# Fitting an antibody to a MerR family regulator

How do you grip a surface that is both charged and greasy? On this MerR family transcriptional regulator from Chromatiaceae, arginines alternate with tryptophans beside a patch of leucine and methionine. Charges need polar partners, while hydrocarbon favors burial. All structures and outcomes here are computed, not measured.

Target: MPESFTNDALVTQPQLKRITGNVSDMTIWRWRRAGLLPEPTNIRGRNYWRARDVHAVLNRLMAQGAMAA

Starting antibody Fv: VH: QVQLLESGGKLVKPGGSLRLSCAASGFTIGNYLMIWIRQAPGKGLEWISYISLYDDQVIYADSLMGRFTISRDNAKNSLYLQMNSLRTEDTAVYYCARMKVQLYNPFQLYFTADHWGQGTLVTVSS VL: DIVMTQSPLSLPVTPGEPASISCRSSQSLLMSDGYNLLEWYLQKPGQSPQLLIYLGSKRFSGVPDRFSGSGSGTDFTLKISRVEAEDAGVYYCMQDGTKENTFGGGTKVEIK

Modelled complex:
């Protein structure tokens, strides 16, 4: 089964919040403000990210937390 | 040893343009969220703009939309503020500052403005 | 957006006496982890602002322990237990709970 389709799947902001343990909209904005999460693609008034971008933000947060120890 | 030094402030006429510079030393500017803040004579502090540390995302105070542009040159370790269509209300000392991004628990980021420059005075007068 | 209201606007203080500065936000700055997105700055005469308190109550490195921040949600207080001459200047609170950082109007502390 090709894994490239899962990385290109579109993730909405409500889905992103669910994947990350129900973080607030302000938390998502702070990720964008820090540059950890790229600007979304807006399609018909809704914000979308690619799944690979969501994975990248999670990896950056995990790495940053480990360095802060 | 961390230092920020603003420059470029001067007297300009209303409607004019001016570019401010902020030279950083003792740290790499690309590793920090950078901001501009101003203070009109005898008045309080007003945030103007920031530029993000990863993707150079920018945001401006709503009252300044369209007139000012923040940018960064990592090779010169410098931050810039291009100001156009200047008004008398833009008369102020302009400060740059760096914000350190901190993670205290999973997925929550905090920002602290831990160093400020000395400021540069912009006067807009006829 | 978030309006920050400081009081008093001016605070004359006798050296050695305590001082208390209030800051109120129009929306809660409290995060789920218990910290508040509220900072305190001091601008001494002729100088740029310097950070005193972050996250509502944490003292920045090098800040004397006579400075303390307290409060949560919408009401915050900066206290100076024994004011010294070097503490003169304008104190600002600032919120980082929205896209636009906003400052309070400032409290001028004067040494009598």
């Amino acid at each position: 089964m090709p894994e490239s389709f899962t990385n290109d799947a579109l993730v909405t902001q409500p889905q992103l919040k669910r994947i990350t343990g129900n973080v607030s909209d302000m938390t998502i904005w702070r990720w964008r403000r820090a540059g950890l999460l790229p600007e979304p693609t807006n399609i018909r008034g809704r914000n979308y990210w690619r799944a690979r971008d969501v994975h990248a933000v999670l990896n950056r947060l995990m790495a940053q937390g480990a360095m802060a120890a | 040893q961390v230092q920020l030094l603003e420059s470029g402030g001067k007297l300009v006429k209303p409607g004019g343009s001016l570019r401010l510079s902020c030279a950083a030393s003792g740290f790499t500017i690309g590793n920090y969220l950078m901001i501009w803040i101003r203070q009109a004579p005898g008045k309080g502090l007003e945030w103007i703009s920031y530029i993000s540390l990863y993707d150079d995302q920018v945001i401006y105070a709503d009252s300044l939309m369209g007139r000012f542009t923040i940018s960064r040159d990592n090779a010169k370790n410098s931050l810039y503020l291009q100001m156009n269509s200047l008004r008398t209300e833009d008369t102020a000392v302009y400060y740059c500052a760096r914000m350190k991004v901190q993670l205290y628990n999973p997925f929550q980021l905090y920002f602290t403005a831990d160093h400020w420059g000395q400021g540069t005075l912009v006067t807009v007068s006829s | 957006d978030i309006v920050m209201t400081q009081s008093p606007l001016s605070l004359p203080v006798t050296p050695g006496e305590p001082a208390s500065i209030s800051c109120r936000s129009s929306q809660s700055l409290l995060m789920s982890d218990g910290y508040n997105l509220l900072e305190w700055y001091l601008q001494k005469p002729g100088q740029s602002p310097q950070l005193l308190i972050y996250l509502g109550s944490k003292r920045f490195s090098g800040v004397p322990d006579r400075f303390s921040g307290s409060g949560s949600g919408t009401d915050f207080t900066l206290k100076i237990s024994r004011v010294e001459a070097e503490d003169a200047g304008v104190y600002y609170c600032m919120q980082d709970g929205t896209k636009e950082n906003t400052f309070g109007g400032g409290t001028k502390v004067e040494i009598k």

Numbering is sequential along each chain. Binder residues are marked heavy or light; unmarked residues are the target's.

## Heavy p.Leu103Tyr, light p.Asp96Tyr and p.Lys99Leu

Problem: Heavy Leu103 touches Gln64 and Gly65, light Asp96 pairs with Arg30 and Arg33, and light Lys99 meets Trp29. Is this variant predicted to outperform the starting design?

Solution: No, it underperforms, with no reliable pose. Losing the salt bridges may contribute.

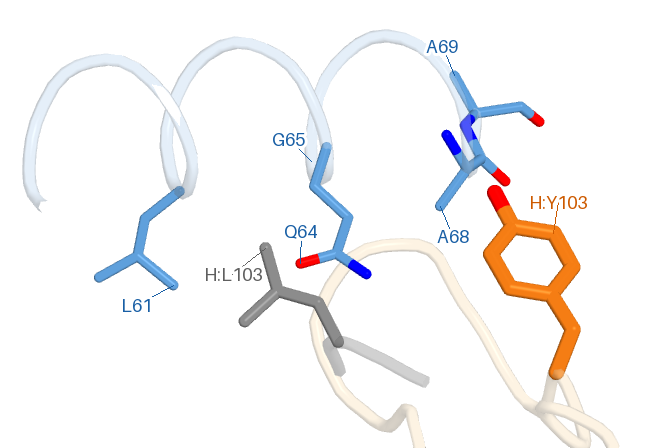
Heavy p.Leu103Tyr overlaid on the earlier pose near Gln64 and Gly65, with the old side chain gray, the new orange and the target blue. The close-ups each come from a single predicted structure, whose polar contacts are dashed; the text counts only contacts that most of the models share.

## Heavy p.Tyr50Leu and p.Leu109Ser, light p.Lys99Ser

Problem: Heavy Tyr50 touches Arg33, heavy Leu109 contacts Arg30, Trp31 and Leu36, and light Lys99 meets Trp29. How does this variant stack up?

Solution: Behind in predicted binding, and its placement is uncertain. Serine may cover the greasy Trp31 and Leu36 poorly, though no substitution is isolated.

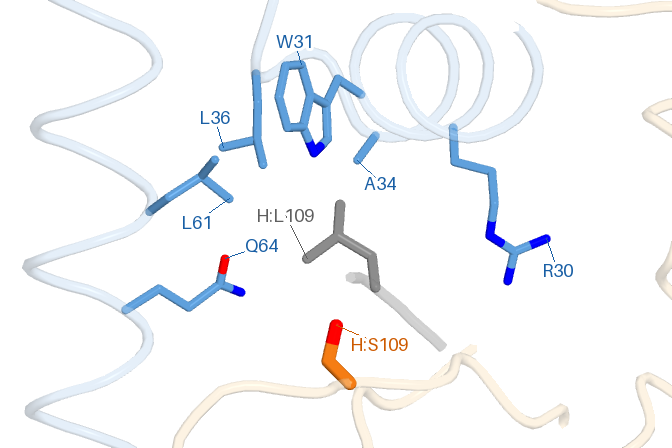
Heavy p.Leu109Ser overlaid on the earlier pose near Trp31 and Leu36.

## Heavy p.Gln57Leu

Problem: Heavy Gln57 hydrogen-bonds to Arg32's backbone and touches Glu39. Does leucine weaken the modelled interaction?

Solution: No, it tightens, giving a new running best. Leucine lies against Trp29 and Arg32, and heavy Gln108 gains a hydrogen bond to Thr27. Covering the tryptophan probably repays the lost backbone bond.

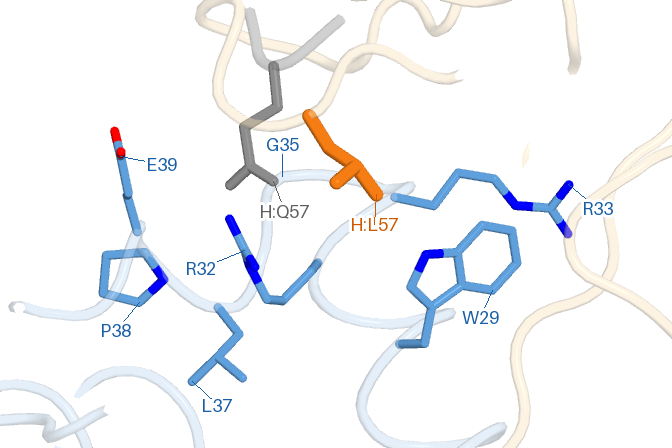
Heavy p.Gln57Leu beside Trp29, Arg32 and Glu39.

## Heavy p.Tyr50Val

Problem: Heavy Tyr50 now rests against Trp29 and Arg33. Does valine help or harm predicted binding?

Solution: Neither, really, and the running best stays. Valine makes no lasting contact, suggesting the ring contributes little here.

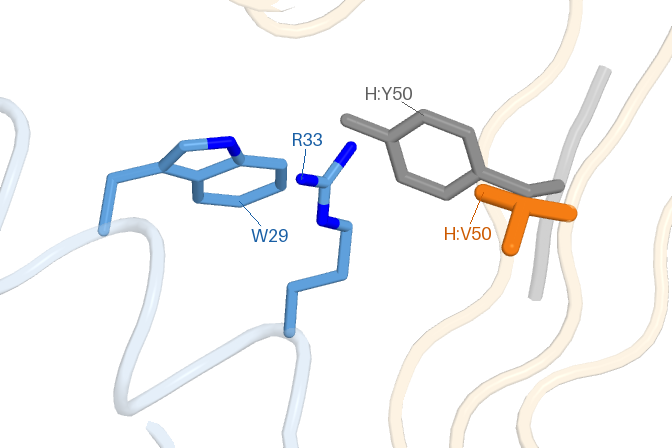
Heavy p.Tyr50Val near Trp29 and Arg33.

## Heavy p.Ile59Glu

Problem: Heavy Ile59 grazes Trp29. Should we expect glutamate to improve binding?

Solution: No, expect no meaningful change, so we keep isoleucine. Glutamate finds no partner. Heavy Ser52 and Tyr54 gain contact with Ala34 while light Lys99 leaves Trp29, perhaps an even trade.

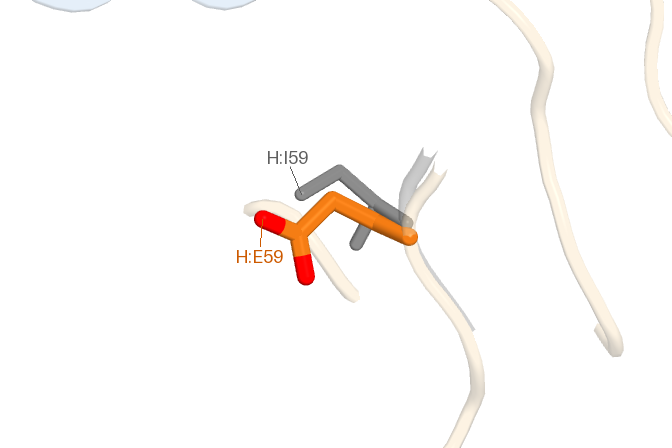
Heavy p.Ile59Glu, with the old binder overlaid on the new pose and no target residue close enough to draw.

## Heavy p.Leu33Glu, light p.Asp96Gln

Problem: Heavy Leu33 touches Arg33. Light Asp96 forms a salt bridge with Arg33 and a backbone hydrogen bond to Arg30. How do these substitutions alter recognition?

Solution: Predicted recognition worsens sharply, and no dependable pose emerges. An acid at heavy 33 apparently cannot replace the original packing and charge pairing.

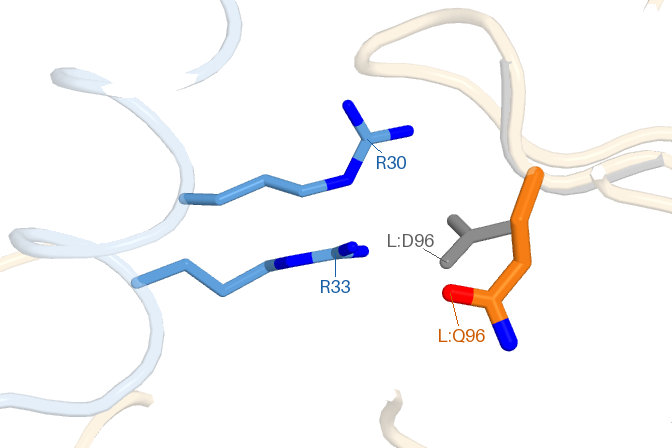
Light p.Asp96Gln overlaid on the earlier pose near Arg30 and Arg33.

## Heavy p.Leu53Tyr and p.Leu109Gln, light p.Asp96Glu

Problem: Heavy Leu53 touches Ala34, heavy Leu109 covers Trp31 and Leu36, and light Asp96 engages Arg30 and Arg33. Does this variant outperform the running best?

Solution: No, it is predicted to underperform badly, without a settled pose. The charge survives, so the acid's extra length, tyrosine's bulk or glutamine's polarity could be responsible.

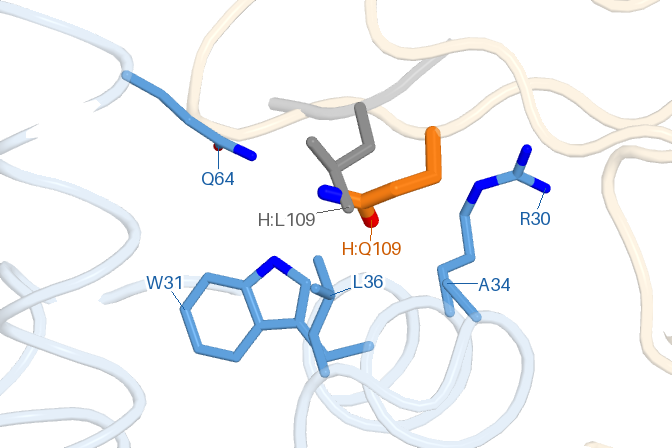
Heavy p.Leu109Gln near Trp31 and Leu36.

## Heavy p.Leu53Ala and p.Asn105Pro

Problem: Heavy Leu53 touches Ala34, while heavy Asn105 has no lasting contact. Where does this variant stand?

Solution: Far ahead in predicted binding, so both substitutions carry forward. Heavy Ala53 forms a backbone-to-backbone hydrogen bond with Arg33, and heavy Val101, Leu103 and Gln108 reach Ala34, Leu61 and Arg30 respectively. Alanine may allow a closer approach, while proline, still without steady contact, may stiffen its loop.

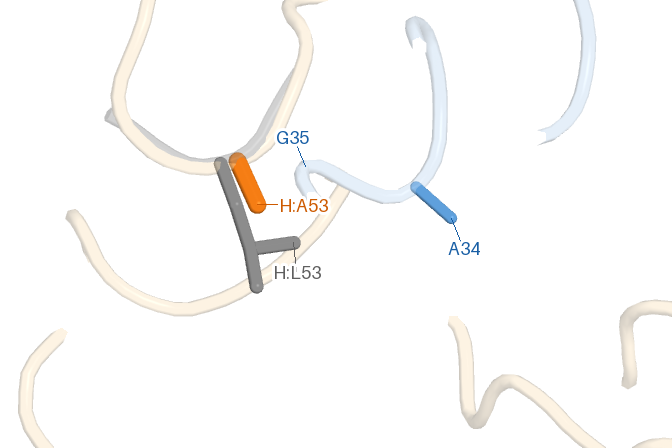
Heavy p.Leu53Ala beside Ala34 and Gly35.

## Heavy p.Leu109Val, light p.Asp33Lys

Problem: Heavy Leu109 contacts Arg30, Trp31 and Leu36. Light Asp33 touches Val23 and Ser24 and hydrogen-bonds to Thr27. Does this pair weaken binding?

Solution: No, the modelled interaction is essentially unaffected, and the running best stands. Valine keeps Arg30 and Trp31 but loses Leu36; lysine holds nothing. New contacts with Ala34 and Met26 may offset these and other light-chain losses.

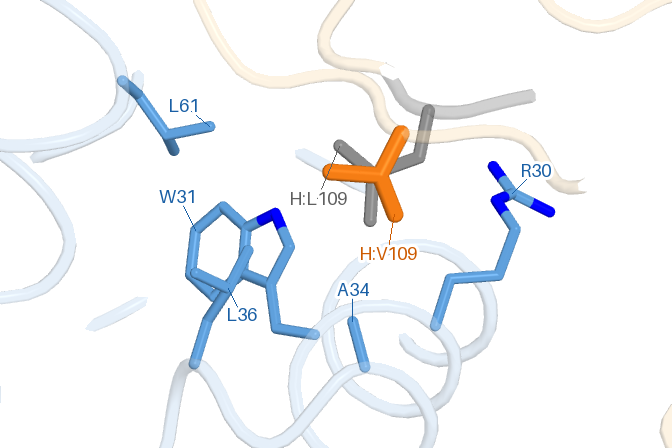
Heavy p.Leu109Val near Arg30, Trp31 and Leu36.

## Heavy p.Leu103Ile, p.Pro106Gly and p.Leu109Val

Problem: Heavy Leu103 touches Leu61 and Gly65, heavy Pro106 brushes Met62, and heavy Leu109 contacts Arg30, Trp31 and Leu36. Help or harm?

Solution: They help predicted binding, and all are kept. Isoleucine meets Leu36, Leu61 and Gln64, valine covers Trp31 and Leu36, and glycine grazes Val23. Heavy Pro105 reaches Gly65 and Ala69, and heavy Phe107 adds Leu58. The loop seems to fit the hydrophobic patch better, despite losing hydrogen bonds to Arg30.

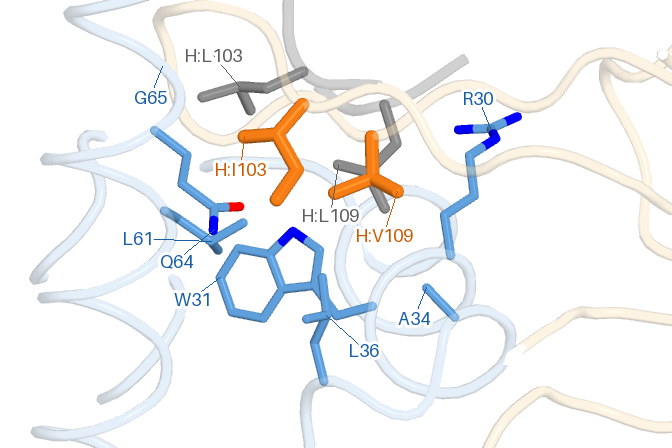
Heavy p.Leu109Val and p.Leu103Ile near Trp31, Leu36 and Leu61.

## Heavy p.Phe111Arg, light p.Gly97Tyr

Problem: Heavy Phe111 lies against Arg30, Arg33 and Ala34, and light Gly97's backbone hydrogen-bonds to Arg30. Should we expect improvement?

Solution: No, expect a steep decline, with no trustworthy pose. Arginine among arginines invites repulsion, and tyrosine may crowd the space glycine leaves.

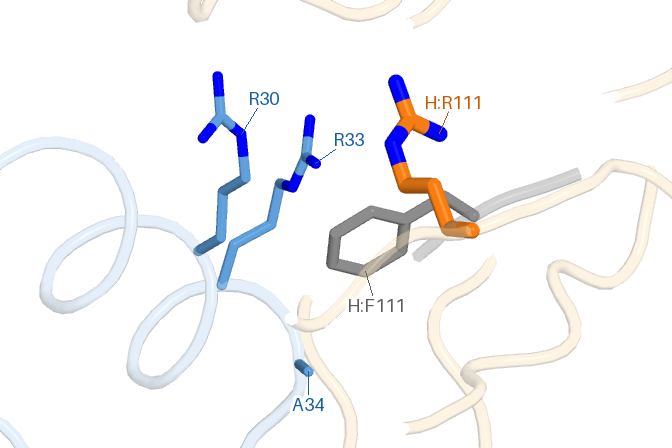
Heavy p.Phe111Arg near Arg30, Arg33 and Ala34.

## Light p.Leu37Val

Problem: Light Leu37 only skims Arg30. What does valine do to recognition?

Solution: Predicted recognition is unchanged, so leucine stays. Valine skims Arg30 too, and contacts elsewhere come and go, suggesting a peripheral position.

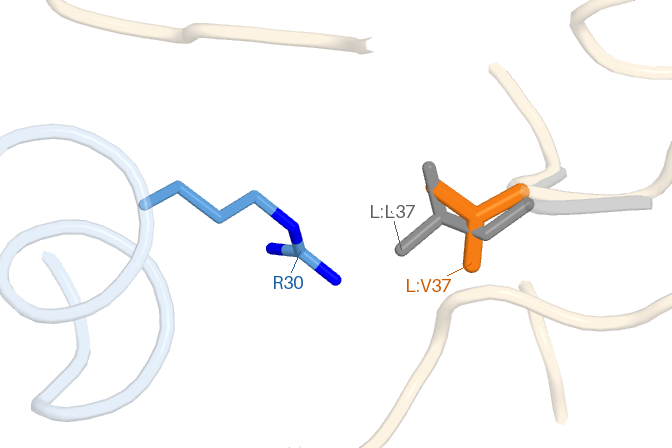
Light p.Leu37Val near Arg30.

## Heavy p.Asp55Thr, light p.Asp33Lys and p.Leu37Val

Problem: Heavy Asp55 forms a salt bridge with Arg32, light Asp33 now has no steady contact, and light Leu37 skims Arg30. Does this variant beat the running best?

Solution: Yes, it is predicted to outperform it and takes its place. Threonine, lysine and valine merely brush Arg32, Gly21 and Arg30 respectively. Heavy Tyr50 hydrogen-bonds to Trp29, and heavy Leu57 gains Trp29 and Glu39. The Trp29 gains also appear with light p.Leu37Val alone, so contacts do not readily explain the improvement.

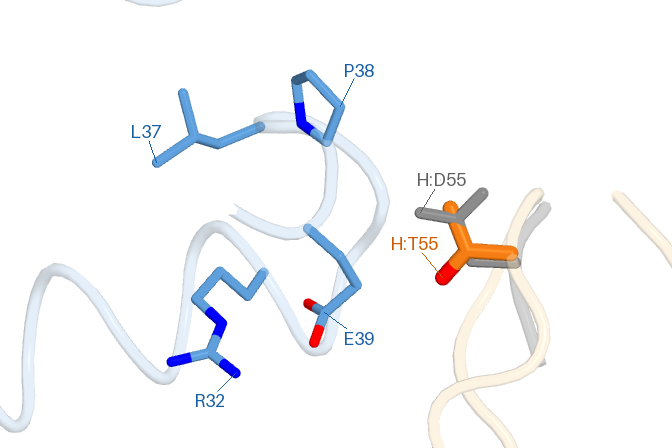
Heavy p.Asp55Thr near Arg32 and Glu39.

## Heavy p.Pro105Ile

Problem: Heavy Pro105 sits against Gly65 and Ala69. How does isoleucine compare?

Solution: It falls behind in predicted binding and is dropped. Isoleucine loses both contacts, heavy Ile103 leaves Leu61, and heavy Phe107 leaves Leu58. Proline's constrained backbone probably positions its neighbors.

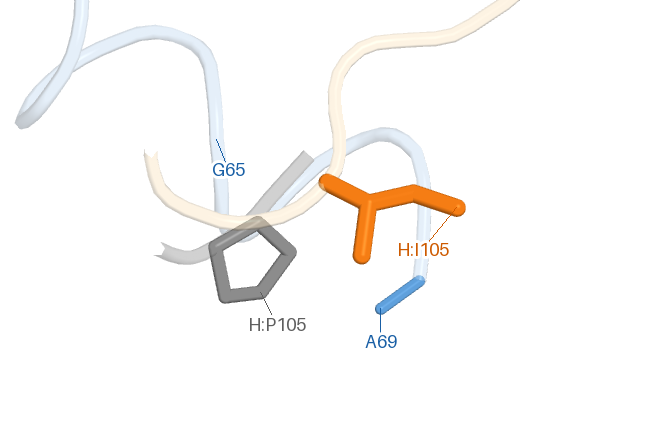
Heavy p.Pro105Ile near Gly65 and Ala69.

## Heavy p.Phe107Val

Problem: Heavy Phe107 nestles among Thr20, Val23, Trp31, Leu58, Leu61 and Met62, its backbone hydrogen-bonded to Trp31. Does valine weaken the interaction?

Solution: Yes, the predicted interaction weakens greatly, so phenylalanine stays. Valine keeps the hydrogen bond but reaches only Trp31 and Leu61. It seems too small for this pocket, and a regained salt bridge from light Asp96 to Arg30 does not compensate.

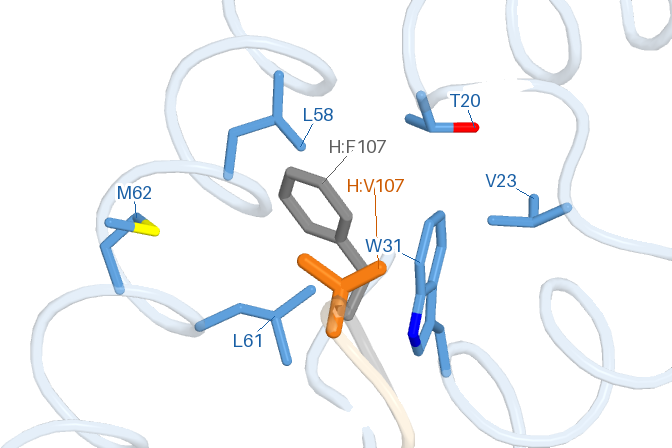
Heavy p.Phe107Val among Val23, Trp31, Leu58, Leu61 and Met62.

## Heavy p.Leu57Ile

Problem: Heavy Leu57 touches Trp29, Arg32 and Glu39. Does its isomer help or harm?

Solution: Neither, by prediction, and leucine remains. Isoleucine touches the same residues, so hydrophobic bulk probably matters more than branching.

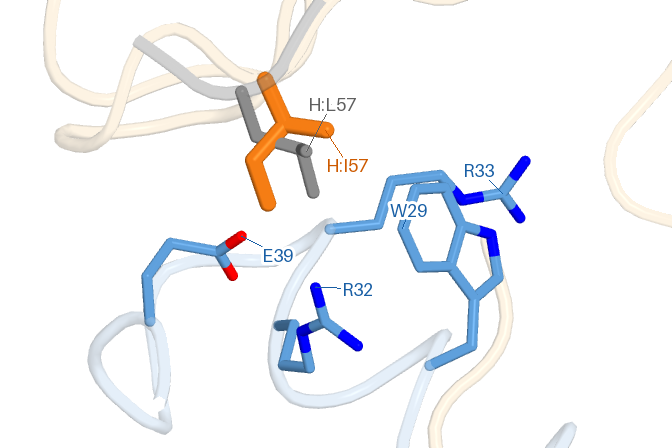
Heavy p.Leu57Ile beside Trp29, Arg32 and Glu39.

## Heavy p.Tyr50Arg and p.Tyr104Val, light p.Thr98Ser

Problem: Heavy Tyr50 hydrogen-bonds to Trp29 and touches Arg33. Heavy Tyr104 grazes Gly65, and light Thr98 grazes Met26. Should we expect better binding?

Solution: No, expect a large decline. Arginine lands close to Arg33, valine makes no contact, serine stays marginal, and heavy Leu57 loses Trp29 and Arg32. Since valine at heavy 50 was tolerated earlier, repulsion is likelier than the missing ring, though the other substitutions may contribute.

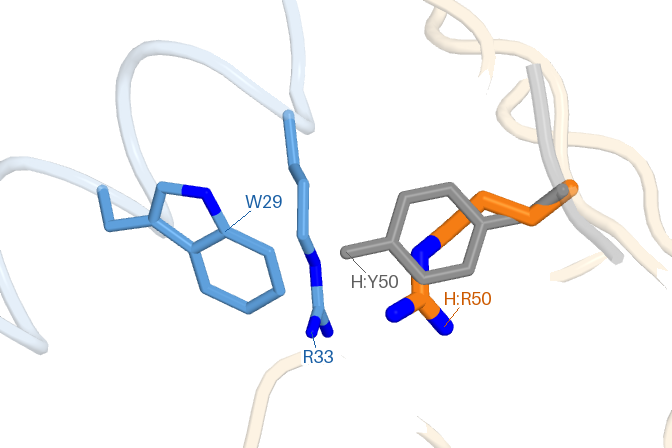
Heavy p.Tyr50Arg near Trp29 and Arg33.

## What this target wants

The overall best carries heavy p.Leu53Ala, p.Asp55Thr, p.Gln57Leu, p.Leu103Ile, p.Asn105Pro, p.Pro106Gly and p.Leu109Val, with light p.Asp33Lys and p.Leu37Val. It is predicted to bind far better than the start, with a confidently modelled interface.

Final sequence: VH: QVQLLESGGKLVKPGGSLRLSCAASGFTIGNYLMIWIRQAPGKGLEWISYISAYTDLVIYADSLMGRFTISRDNAKNSLYLQMNSLRTEDTAVYYCARMKVQIYPGFQVYFTADHWGQGTLVTVSS VL: DIVMTQSPLSLPVTPGEPASISCRSSQSLLMSKGYNVLEWYLQKPGQSPQLLIYLGSKRFSGVPDRFSGSGSGTDFTLKISRVEAEDAGVYYCMQDGTKENTFGGGTKVEIK

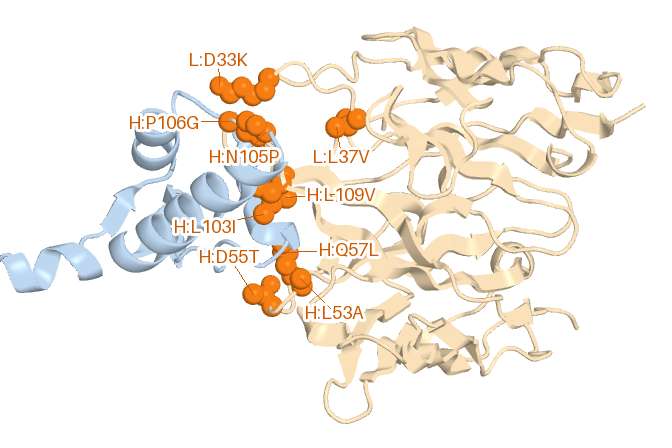
The final complex, with the target pale blue, the binder pale orange and the changed side chains as orange spheres.

The predictions favor a heavy CDR3 loop that fills the hydrophobic patch: a large aromatic at heavy 107, proline at heavy 105, and aliphatic side chains at heavy 103 and 109. They also favor leucine or isoleucine at heavy 57 against Trp29 and Arg32 and, less certainly, a small residue at heavy 53.

Around Arg30 and Arg33, they favor keeping heavy Phe111 and light Asp96, although neither was changed alone. Not every salt bridge is needed, since the one from heavy Asp55 proves dispensable in the model. Above all, they argue against shrinking heavy Phe107 and, on evidence from combined substitutions, against polar residues at heavy 109 or positive charge at heavy 50 and 111.